# A helical minibinder against an Elysia death domain-containing protein

The target was a death domain-containing protein from Elysia, possibly just one domain of it: MSDYQSQEFRAMVVKTAGKIEPDDLKNLKSLCKDCIGQRDLSKITSAIELFDEIEKKKKLNPNDVSFLIYLLEIGCKNGPMLLPDVQLYRNKWSSAQGLSEEKRQIAQYISNNLGRCWKNALRFTGLPDEQIDILVEDNPGKTQESIYKGFCKCFSDPTINASVENVLEALEKAGMKKLADEIKKCHYN

The starting design was a 65-residue minibinder: DDDDDEEVEALFREFVAARERVRNGDGEALEILRSLFNFRQWQRLQFRYMMLQLRRARRARRRRQ

Co-folded model of the target and the binder:
């Protein structure tokens, strides 16, 4: 991940937090009860503190802002006014990677829904074991990021050049038929 | 399994309708979204919605070409 992406991510989070009305904080904290313990929640008095905490809990990172979008859309009265800043960040960095938006959405969804079998799913897609090892080494303790980057590599690397069909077959071989079927319904219909 | 698919489709239609109302400034629709969905449900519905929008945009571009 580039230093520029990290800087723009931080700037987006700070800007977004500054626009959140104090009256919405109660609803935002309530939406975070599943990932932030009540003791830590009771200490949070601002949106920026809340966003820092969800980042520590791995619900927010530069490559996955979906939980932040959820919080803004569901927890804030002015959510529609806040979402463009987050979406602009996401779109800028998604487009810069040269991967189609459909494939990025699929990779992101897989990364949020794939469990222990993720290495096998990548192997069945065609990613060599040494590349999987590099993903783990580059993203220590960040399995979701390893999965996301792995499938993005499968889609974009010309020596692999995986199709969506190849990925769905790999998910099935890895024991994730329900996930594969769900993606298939969304992609082809 | 079939009942689950029907419930998901009904929930998806409700999700899309409520989002359109929120985009148009309807605060009551915001409360509906908040009461009906946890994050996992939202994430599944959001993925389906994004894929639908991408297909629609592709079809619209093909018609103009």
């Amino acid at each position: 991940m580039s230093d520029y992406q990290s800087q723009e991510f931080r700037a987006m989070v700070v800007k977004t937090a500054g626009k959140i009305e104090p009256d919405d904080l109660k609803n935002l904290k309530s939406l975070c009860k599943d990932c932030i313990g009540q003791r830590d929640l009771s200490k949070i008095t601002s949106a920026i503190e809340l966003f820092d905490e969800i980042e520590k809990k791995k619900k927010l990172n530069p490559n996955d802002v979906s939980f932040l979008i959820y919080l803004l859309e569901i927890g804030c009265k002015n959510g529609p006014m806040l979402l463009p800043d987050v979406q602009l960040y996401r779109n800028k960095w998604s487009s810069a990677q040269g991967l189609s938006e459909e494939k990025r959405q699929i990779a992101q969804y897989i990364s949020n829904n794939l469990g222990r079998c993720w290495k096998n799913a990548l192997r069945f897609t065609g990613l060599p074991d040494e590349q999987i090892d590099i993903l783990v080494e580059d993203n220590p303790g960040k399995t979701q990021e390893s999965i996301y980057k792995g499938f993005c590599k499968c889609f974009s690397d010309p020596t692999i050049n995986a199709s969506v069909e190849n990925v769905l077959e790999a998910l099935e071989k890895a024991g994730m038929k329900k996930l594969a079927d769900e993606i298939k319904k969304c992609h082809y219909n | 399994d079939d009942d689950d698919d029907e419930e998901v489709e009904a929930l998806f239609r409700e999700f899309v309708a409520a989002r359109e109302r929120v985009r148009n400034g309807d605060g009551e629709a915001l409360e509906i979204l908040r009461s009906l969905f946890n994050f996992r449900q939202w994430q599944r519905l959001q993925f389906r919605y994004m894929m639908l929008q991408l297909r629609r945009a592709r079809r619209a571009r093909r018609r103009r070409q």

The binder's third helix lay across two patches of the target, one around Tyr70 and another around Ile106, Tyr109 and Cys186. Its first two helices reached the target near Glu73 and Ile74.

All structures and binding effects described here came from prediction, and none was measured at the bench. Each mutant was made from the best design at that point, called the parent, and compared with it.

## Helix 3 and the binder's amino terminus

Changing Met50 to Ala, in helix 3, had a positive predicted effect. Both side chains rested against the target's Gln105, so a methyl group was enough to keep that contact. The long, flexible methionine may have added bulk to no advantage. This mutant became the parent.

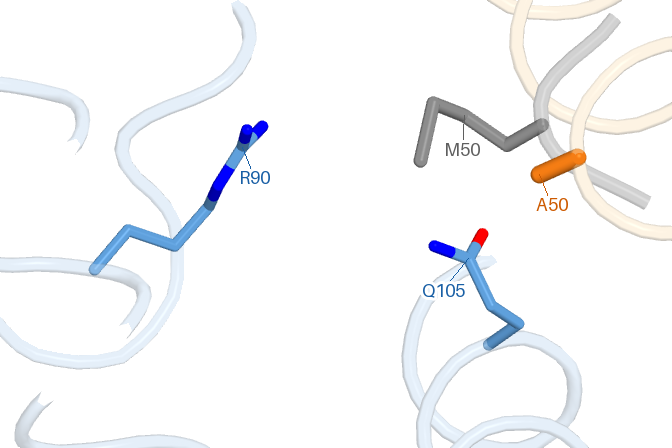
Met50 to Ala beside the target's Arg90 and Gln105, with the old side chain in gray, the new one in orange and target residues in blue. The close-ups each come from a single predicted structure, whose polar contacts are dashed; a bond that most other predictions lack is treated as absent in the text.

A mutant pairing Arg40 to Lys with Arg55 to Met, both in helix 3, ranked lower. Arg40 had hydrogen-bonded to the backbone of the target's Asn112, which lysine only grazed. Arg55 had bonded to the target backbone at Cys186 and Asn189, whereas methionine, with no side-chain donor, leaned on Tyr188 instead. Either loss could have been responsible.

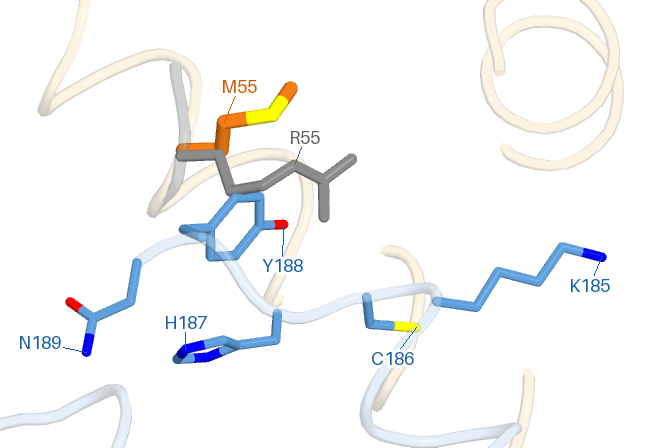
Arg55 to Met, with the target's Lys185 through Asn189.

Asp4 to Gly and Asp5 to Ser, early in helix 1, together gave a negative predicted effect. In this parent, Asp4 formed a salt bridge with the target's Lys185, while Asp5 had no stable partner. Neither replacement held a contact. Losing the bridge was a plausible cause, though glycine also tends to loosen a helix.

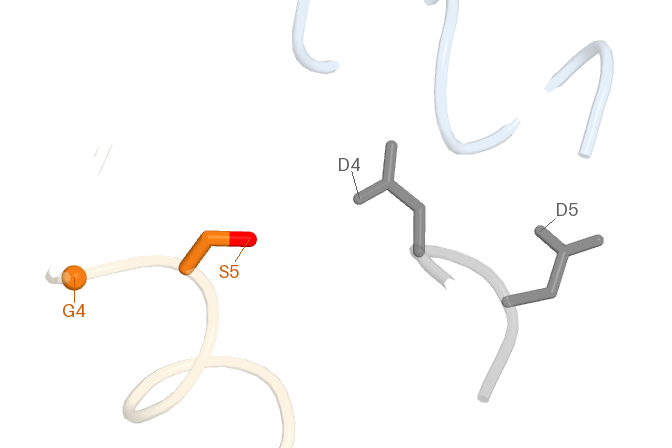
Asp4 to Gly and Asp5 to Ser, with the old binder overlaid on the new pose and no target residue near enough to draw.

## Around the target's Glu73, Tyr70 and Glu182

The mutant carrying Arg19 to Lys in helix 1, with Phe39 to Met and Gln46 to Arg in helix 3, ranked below the parent. At position 19, a salt bridge to the target's Glu73 and packing on Pro80 gave way to a hydrogen bond with the Glu73 backbone. Met39 still covered the target's Ser66, Phe67 and Tyr70, but the backbone hydrogen bond to Tyr70 disappeared. Position 46 stayed at the fringe of the interface. The cost could not be assigned to any one substitution.

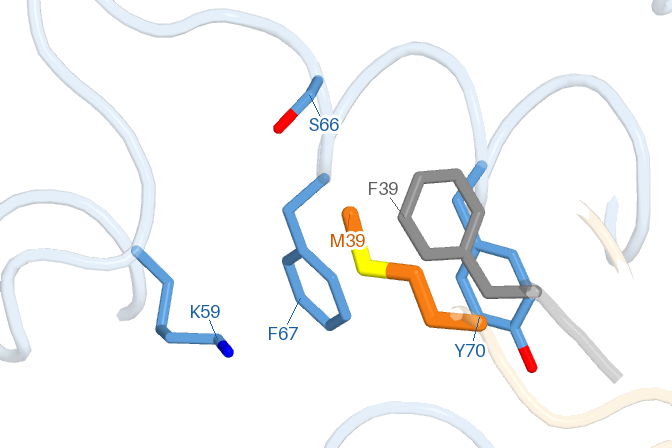
Phe39 to Met, with the target's Lys59, Ser66, Phe67 and Tyr70.

Arg44 to Lys, in helix 3, was predicted to be about neutral, and the parent was kept. Arginine had packed against the target's Glu182 and formed a salt bridge with it, while lysine merely brushed Glu182 and Tyr109. That bridge apparently contributed little, at least while the positive charge remained.

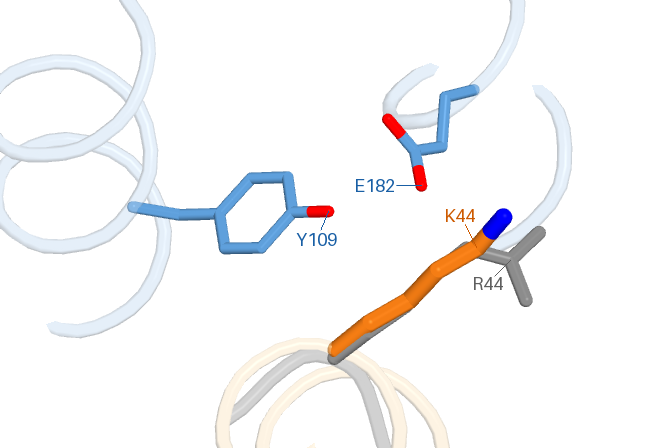
Arg44 to Lys, with the target's Tyr109 and Glu182.

For Phe39 to Tyr with Arg59 to Gly, at opposite ends of helix 3, the predicted effect was negative. Tyrosine kept the ring against the target's Phe67 and Tyr70 but gave up the Ser66 contact and the backbone bond to Tyr70. Glycine lost the hydrogen bond from Arg59 to the target's Asn189 backbone. The added hydroxyl may have fitted poorly, or the helix end may have needed its tether.

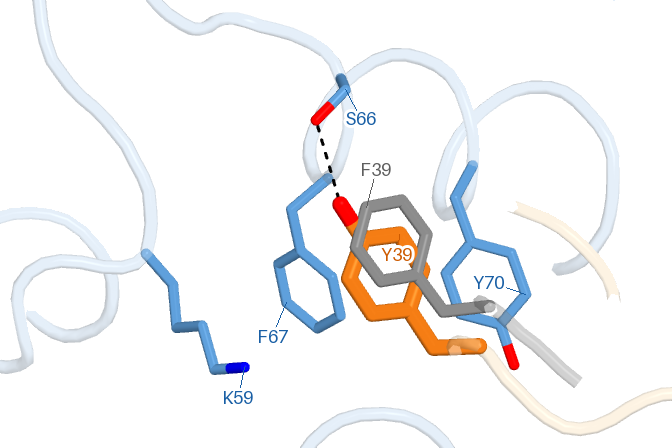
Phe39 to Tyr, with the target's Lys59, Ser66, Phe67 and Tyr70.

## The hydrophobic faces of helices 1 and 3

Combining Asp1 to Thr at the terminus, Phe15 to Arg in helix 1 and Phe47 to Thr in helix 3 produced a mutant that ranked far lower. Phe47 had nestled among the target's Gln105, Ile106, Tyr109, Ile183 and Cys186. The small, polar threonine held none of these, and the binder shifted its pose. Arg15 replaced packing on the target's Glu73 with a salt bridge, and position 1 lost only a glancing contact with Asn189. Removing the Phe47 ring was the likeliest cause, although it was not tested alone.

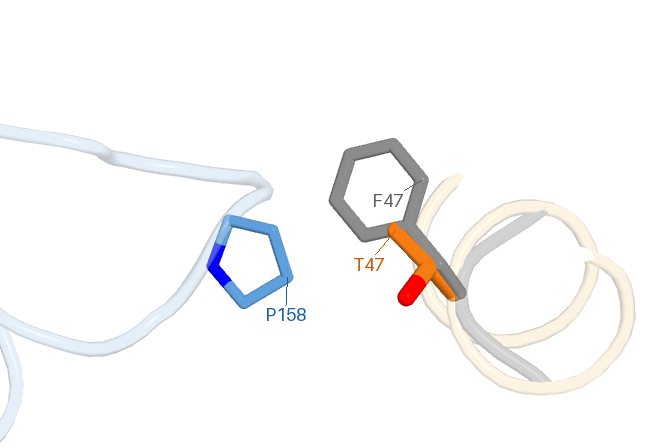
Phe47 to Thr, with the old binder overlaid on the new pose and the target's Pro158 drawn.

Gln43 to Asn, Ala50 to His and Met51 to Arg, all in helix 3, had a strongly negative predicted effect. The shorter Asn43 lost a hydrogen bond to the target's Ser66 and its packing on Asn112. His50 gained a hydrogen bond to the target's Gln105, and Arg51 a salt bridge to Glu102. However, Arg51 abandoned the target's Ile106 and His187, which methionine had covered, and the binder's Leu54 came away from Glu101 and Glu102. The new polar bonds seemed a poor trade for that packing.

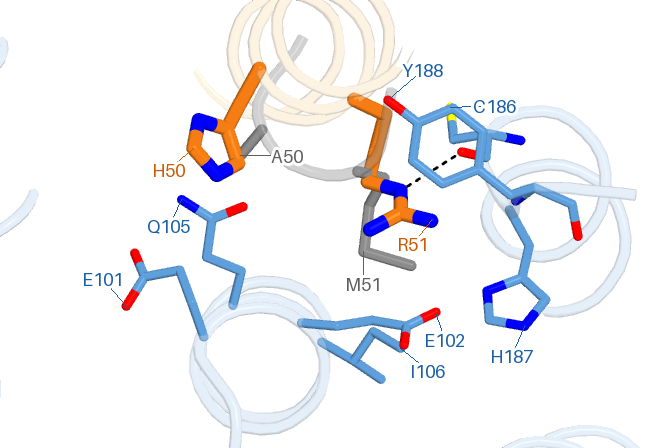
Met51 to Arg and Ala50 to His, with the target's Glu101, Glu102, Gln105, Ile106 and Cys186 through Tyr188.

With Phe39 to Gln and Ala50 to Val, the design ranked far below the parent. Valine still touched the target's Gln105, but glutamine let go of Ser66, Phe67 and Tyr70 entirely, and the binder's Trp42 lost the target's Ile69. A polar amide probably suited this aromatic patch badly, though the branched valine may have shared the blame.

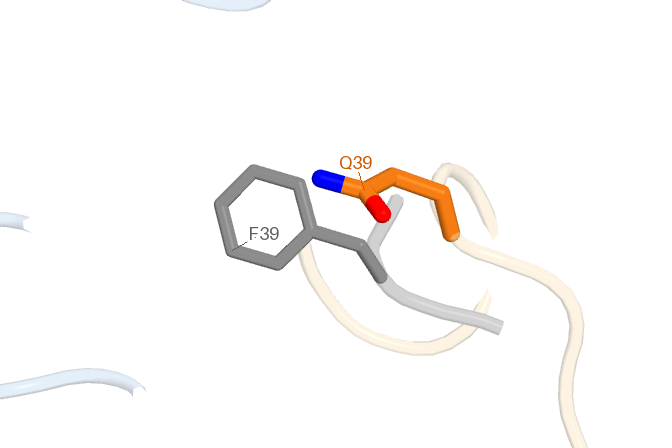
Phe39 to Gln, with the old binder overlaid on the new pose and no target residue within drawing range.

Phe15 to Asp, made alone, was strongly negative in the prediction. The ring had lain against the target's Glu73, whereas aspartate scarcely reached Ile74. Neighbouring contacts rearranged: the binder's Arg23 gained a salt bridge to Glu73, but Phe39 lost its backbone bond to the target's Tyr70. Removing a large hydrophobic group and placing an acid near a glutamate could both have hurt.

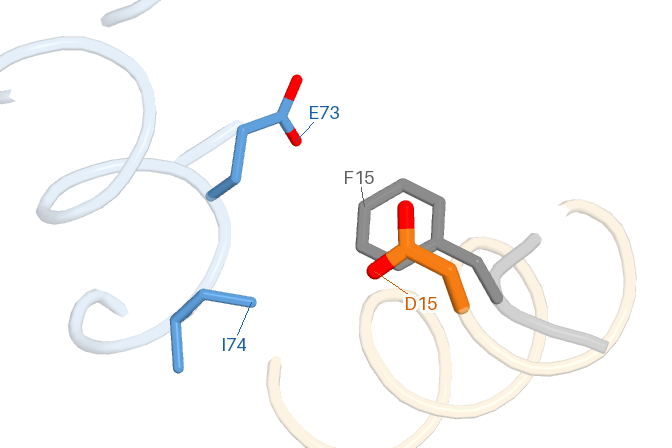
Phe15 to Asp, with the target's Glu73 and Ile74.

## The target's carboxyl terminus and binder helix 2

Asp5 to Leu in helix 1, with Leu54 to Ile and Arg55 to Phe in helix 3, ranked higher and was carried forward. Leu5 and Phe55 both packed on the target's Tyr188, to which the binder's Asp4 now hydrogen-bonded. Phe55 stayed against the target's Asn189 but gave up arginine's backbone bonds, and Ile54 kept leucine's contacts with Glu101 and Glu102. The cluster around Tyr188 may have helped, but no substitution was isolated.

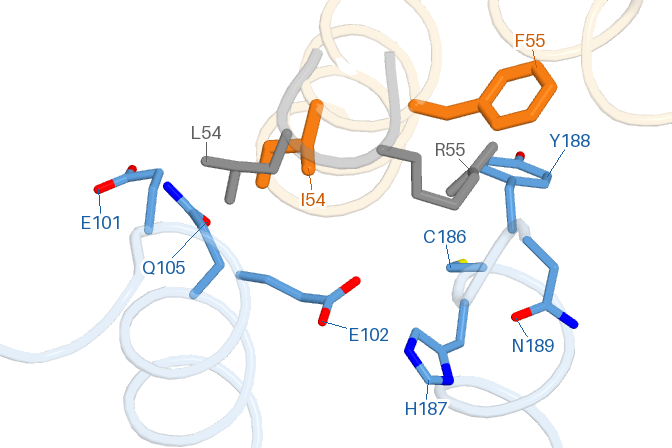
Arg55 to Phe and Leu54 to Ile, with the target's Glu101, Glu102, Gln105 and Cys186 through Asn189.

Arg34 to Leu in helix 2, together with Phe55 to Arg, ranked lower. Despite lying near the target's positively charged Lys33, Arg34 had formed a salt bridge with Asp34 and a hydrogen bond to the Ser30 backbone. Leucine kept only the packing on the target's Leu31. Arg55 recovered its bonds to the target backbone at Cys186 and Asn189, while the cluster around Tyr188 dissolved.

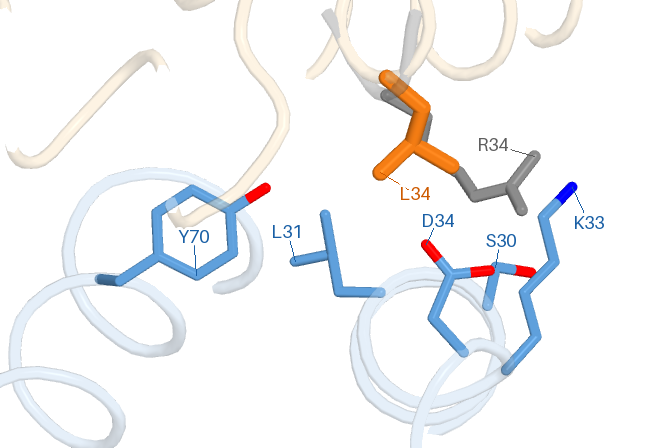
Arg34 to Leu, with the target's Ser30, Leu31, Lys33, Asp34 and Tyr70.

Leu33 to Val in helix 2, again with Phe55 to Arg, had a positive predicted effect and gave a new parent. Valine packed on the target's Ile74 as leucine had, and the binder's Val22 joined it there. The Tyr188 cluster was lost again, but Arg55 bonded to the target backbone at Cys186 and Asn189, and Arg59 at Asn189. Since this mutant and the previous one shared Arg55, their difference pointed to helix 2, suggesting that Arg34 was worth keeping, that Val33 fitted better, or both.

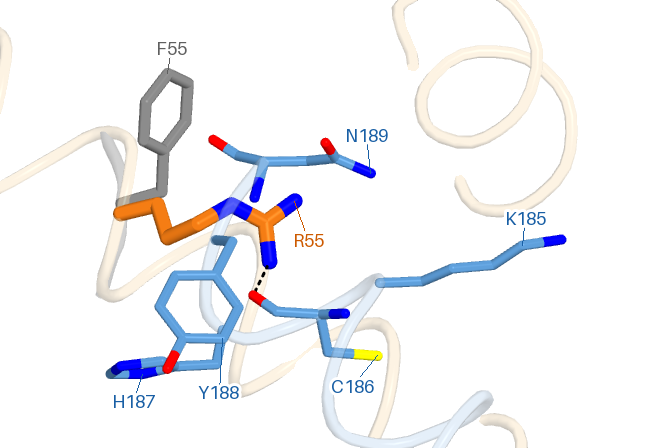
Phe55 to Arg, with the target's Lys185 through Asn189.

## Binder positions 42 and 24

Trp42 to Arg, in helix 3, ranked far lower. The indole had packed on the target's Ile69 and Tyr70, and without it the model could not place the binder reliably. A flexible, charged chain was presumably no substitute for a broad ring on that hydrophobic surface.

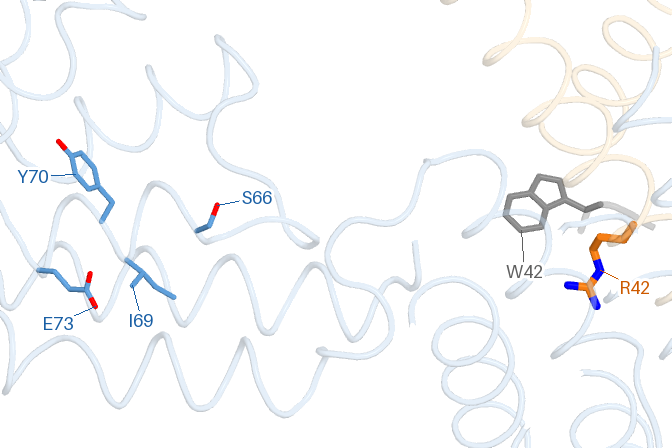
Trp42 to Arg, with the target's Ser66, Ile69, Tyr70 and Glu73.

Asn24 to Ala, in helix 1, left the ranking essentially unchanged and was not retained. Neither residue made a lasting contact with the target.

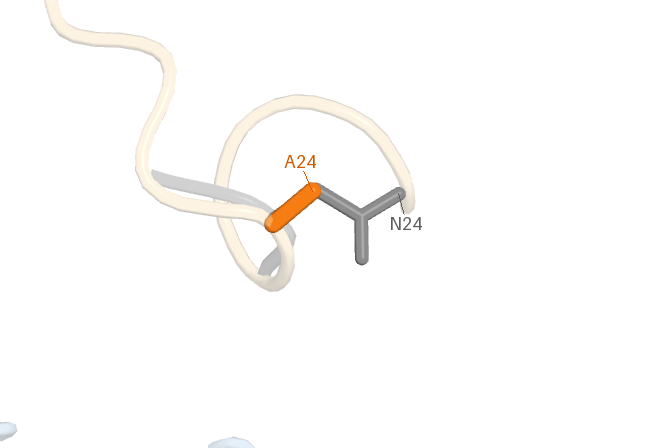
Asn24 to Ala, with no target residue close enough to draw.

## The resulting interface

The best design overall carried Asp5 to Leu, Leu33 to Val, Met50 to Ala and Leu54 to Ile. It ranked far higher than the start, with a confidently predicted interface.

Its sequence was: DDDDLEEVEALFREFVAARERVRNGDGEALEIVRSLFNFRQWQRLQFRYAMLQIRRARRARRRRQ

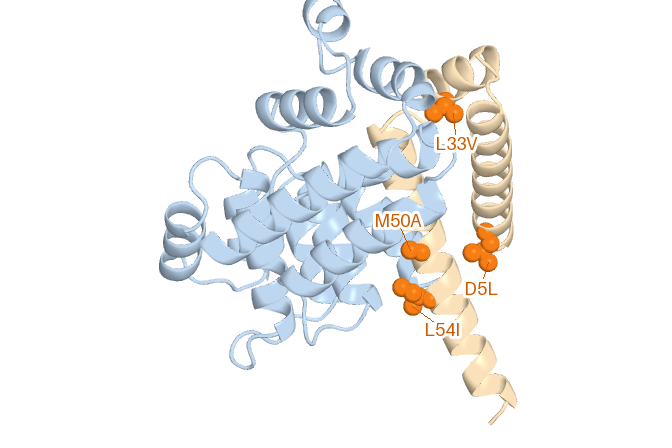
The whole final complex, with the target in pale blue, the binder in pale orange and side chains that differ from the start as orange spheres.

The predictions favored large hydrophobic side chains at the centre of the interface. Single substitutions made the clearest case for binder Trp42 on the target's Ile69 and Tyr70, and for Phe15 against its Glu73. Combined mutants suggested the same for binder Phe39 on the Phe67 and Tyr70 patch, and for Phe47 and Met51 around the target's Ile106 and Cys186. Between these patches and the rim, alanine was preferred to methionine at binder position 50, while valine at 33 and isoleucine at 54 were accommodated.

At the rim, the predictions generally favored keeping binder arginines 19, 34, 40 and 59, which reached target carboxylates or backbone, though none was tested alone. Position 55 appeared in improved designs as either arginine or phenylalanine, and positions 24 and 44 tolerated the changes tried. The main thing to avoid was a charged or polar replacement for the central hydrophobic residues, which was predicted to fare badly even when it brought a new salt bridge.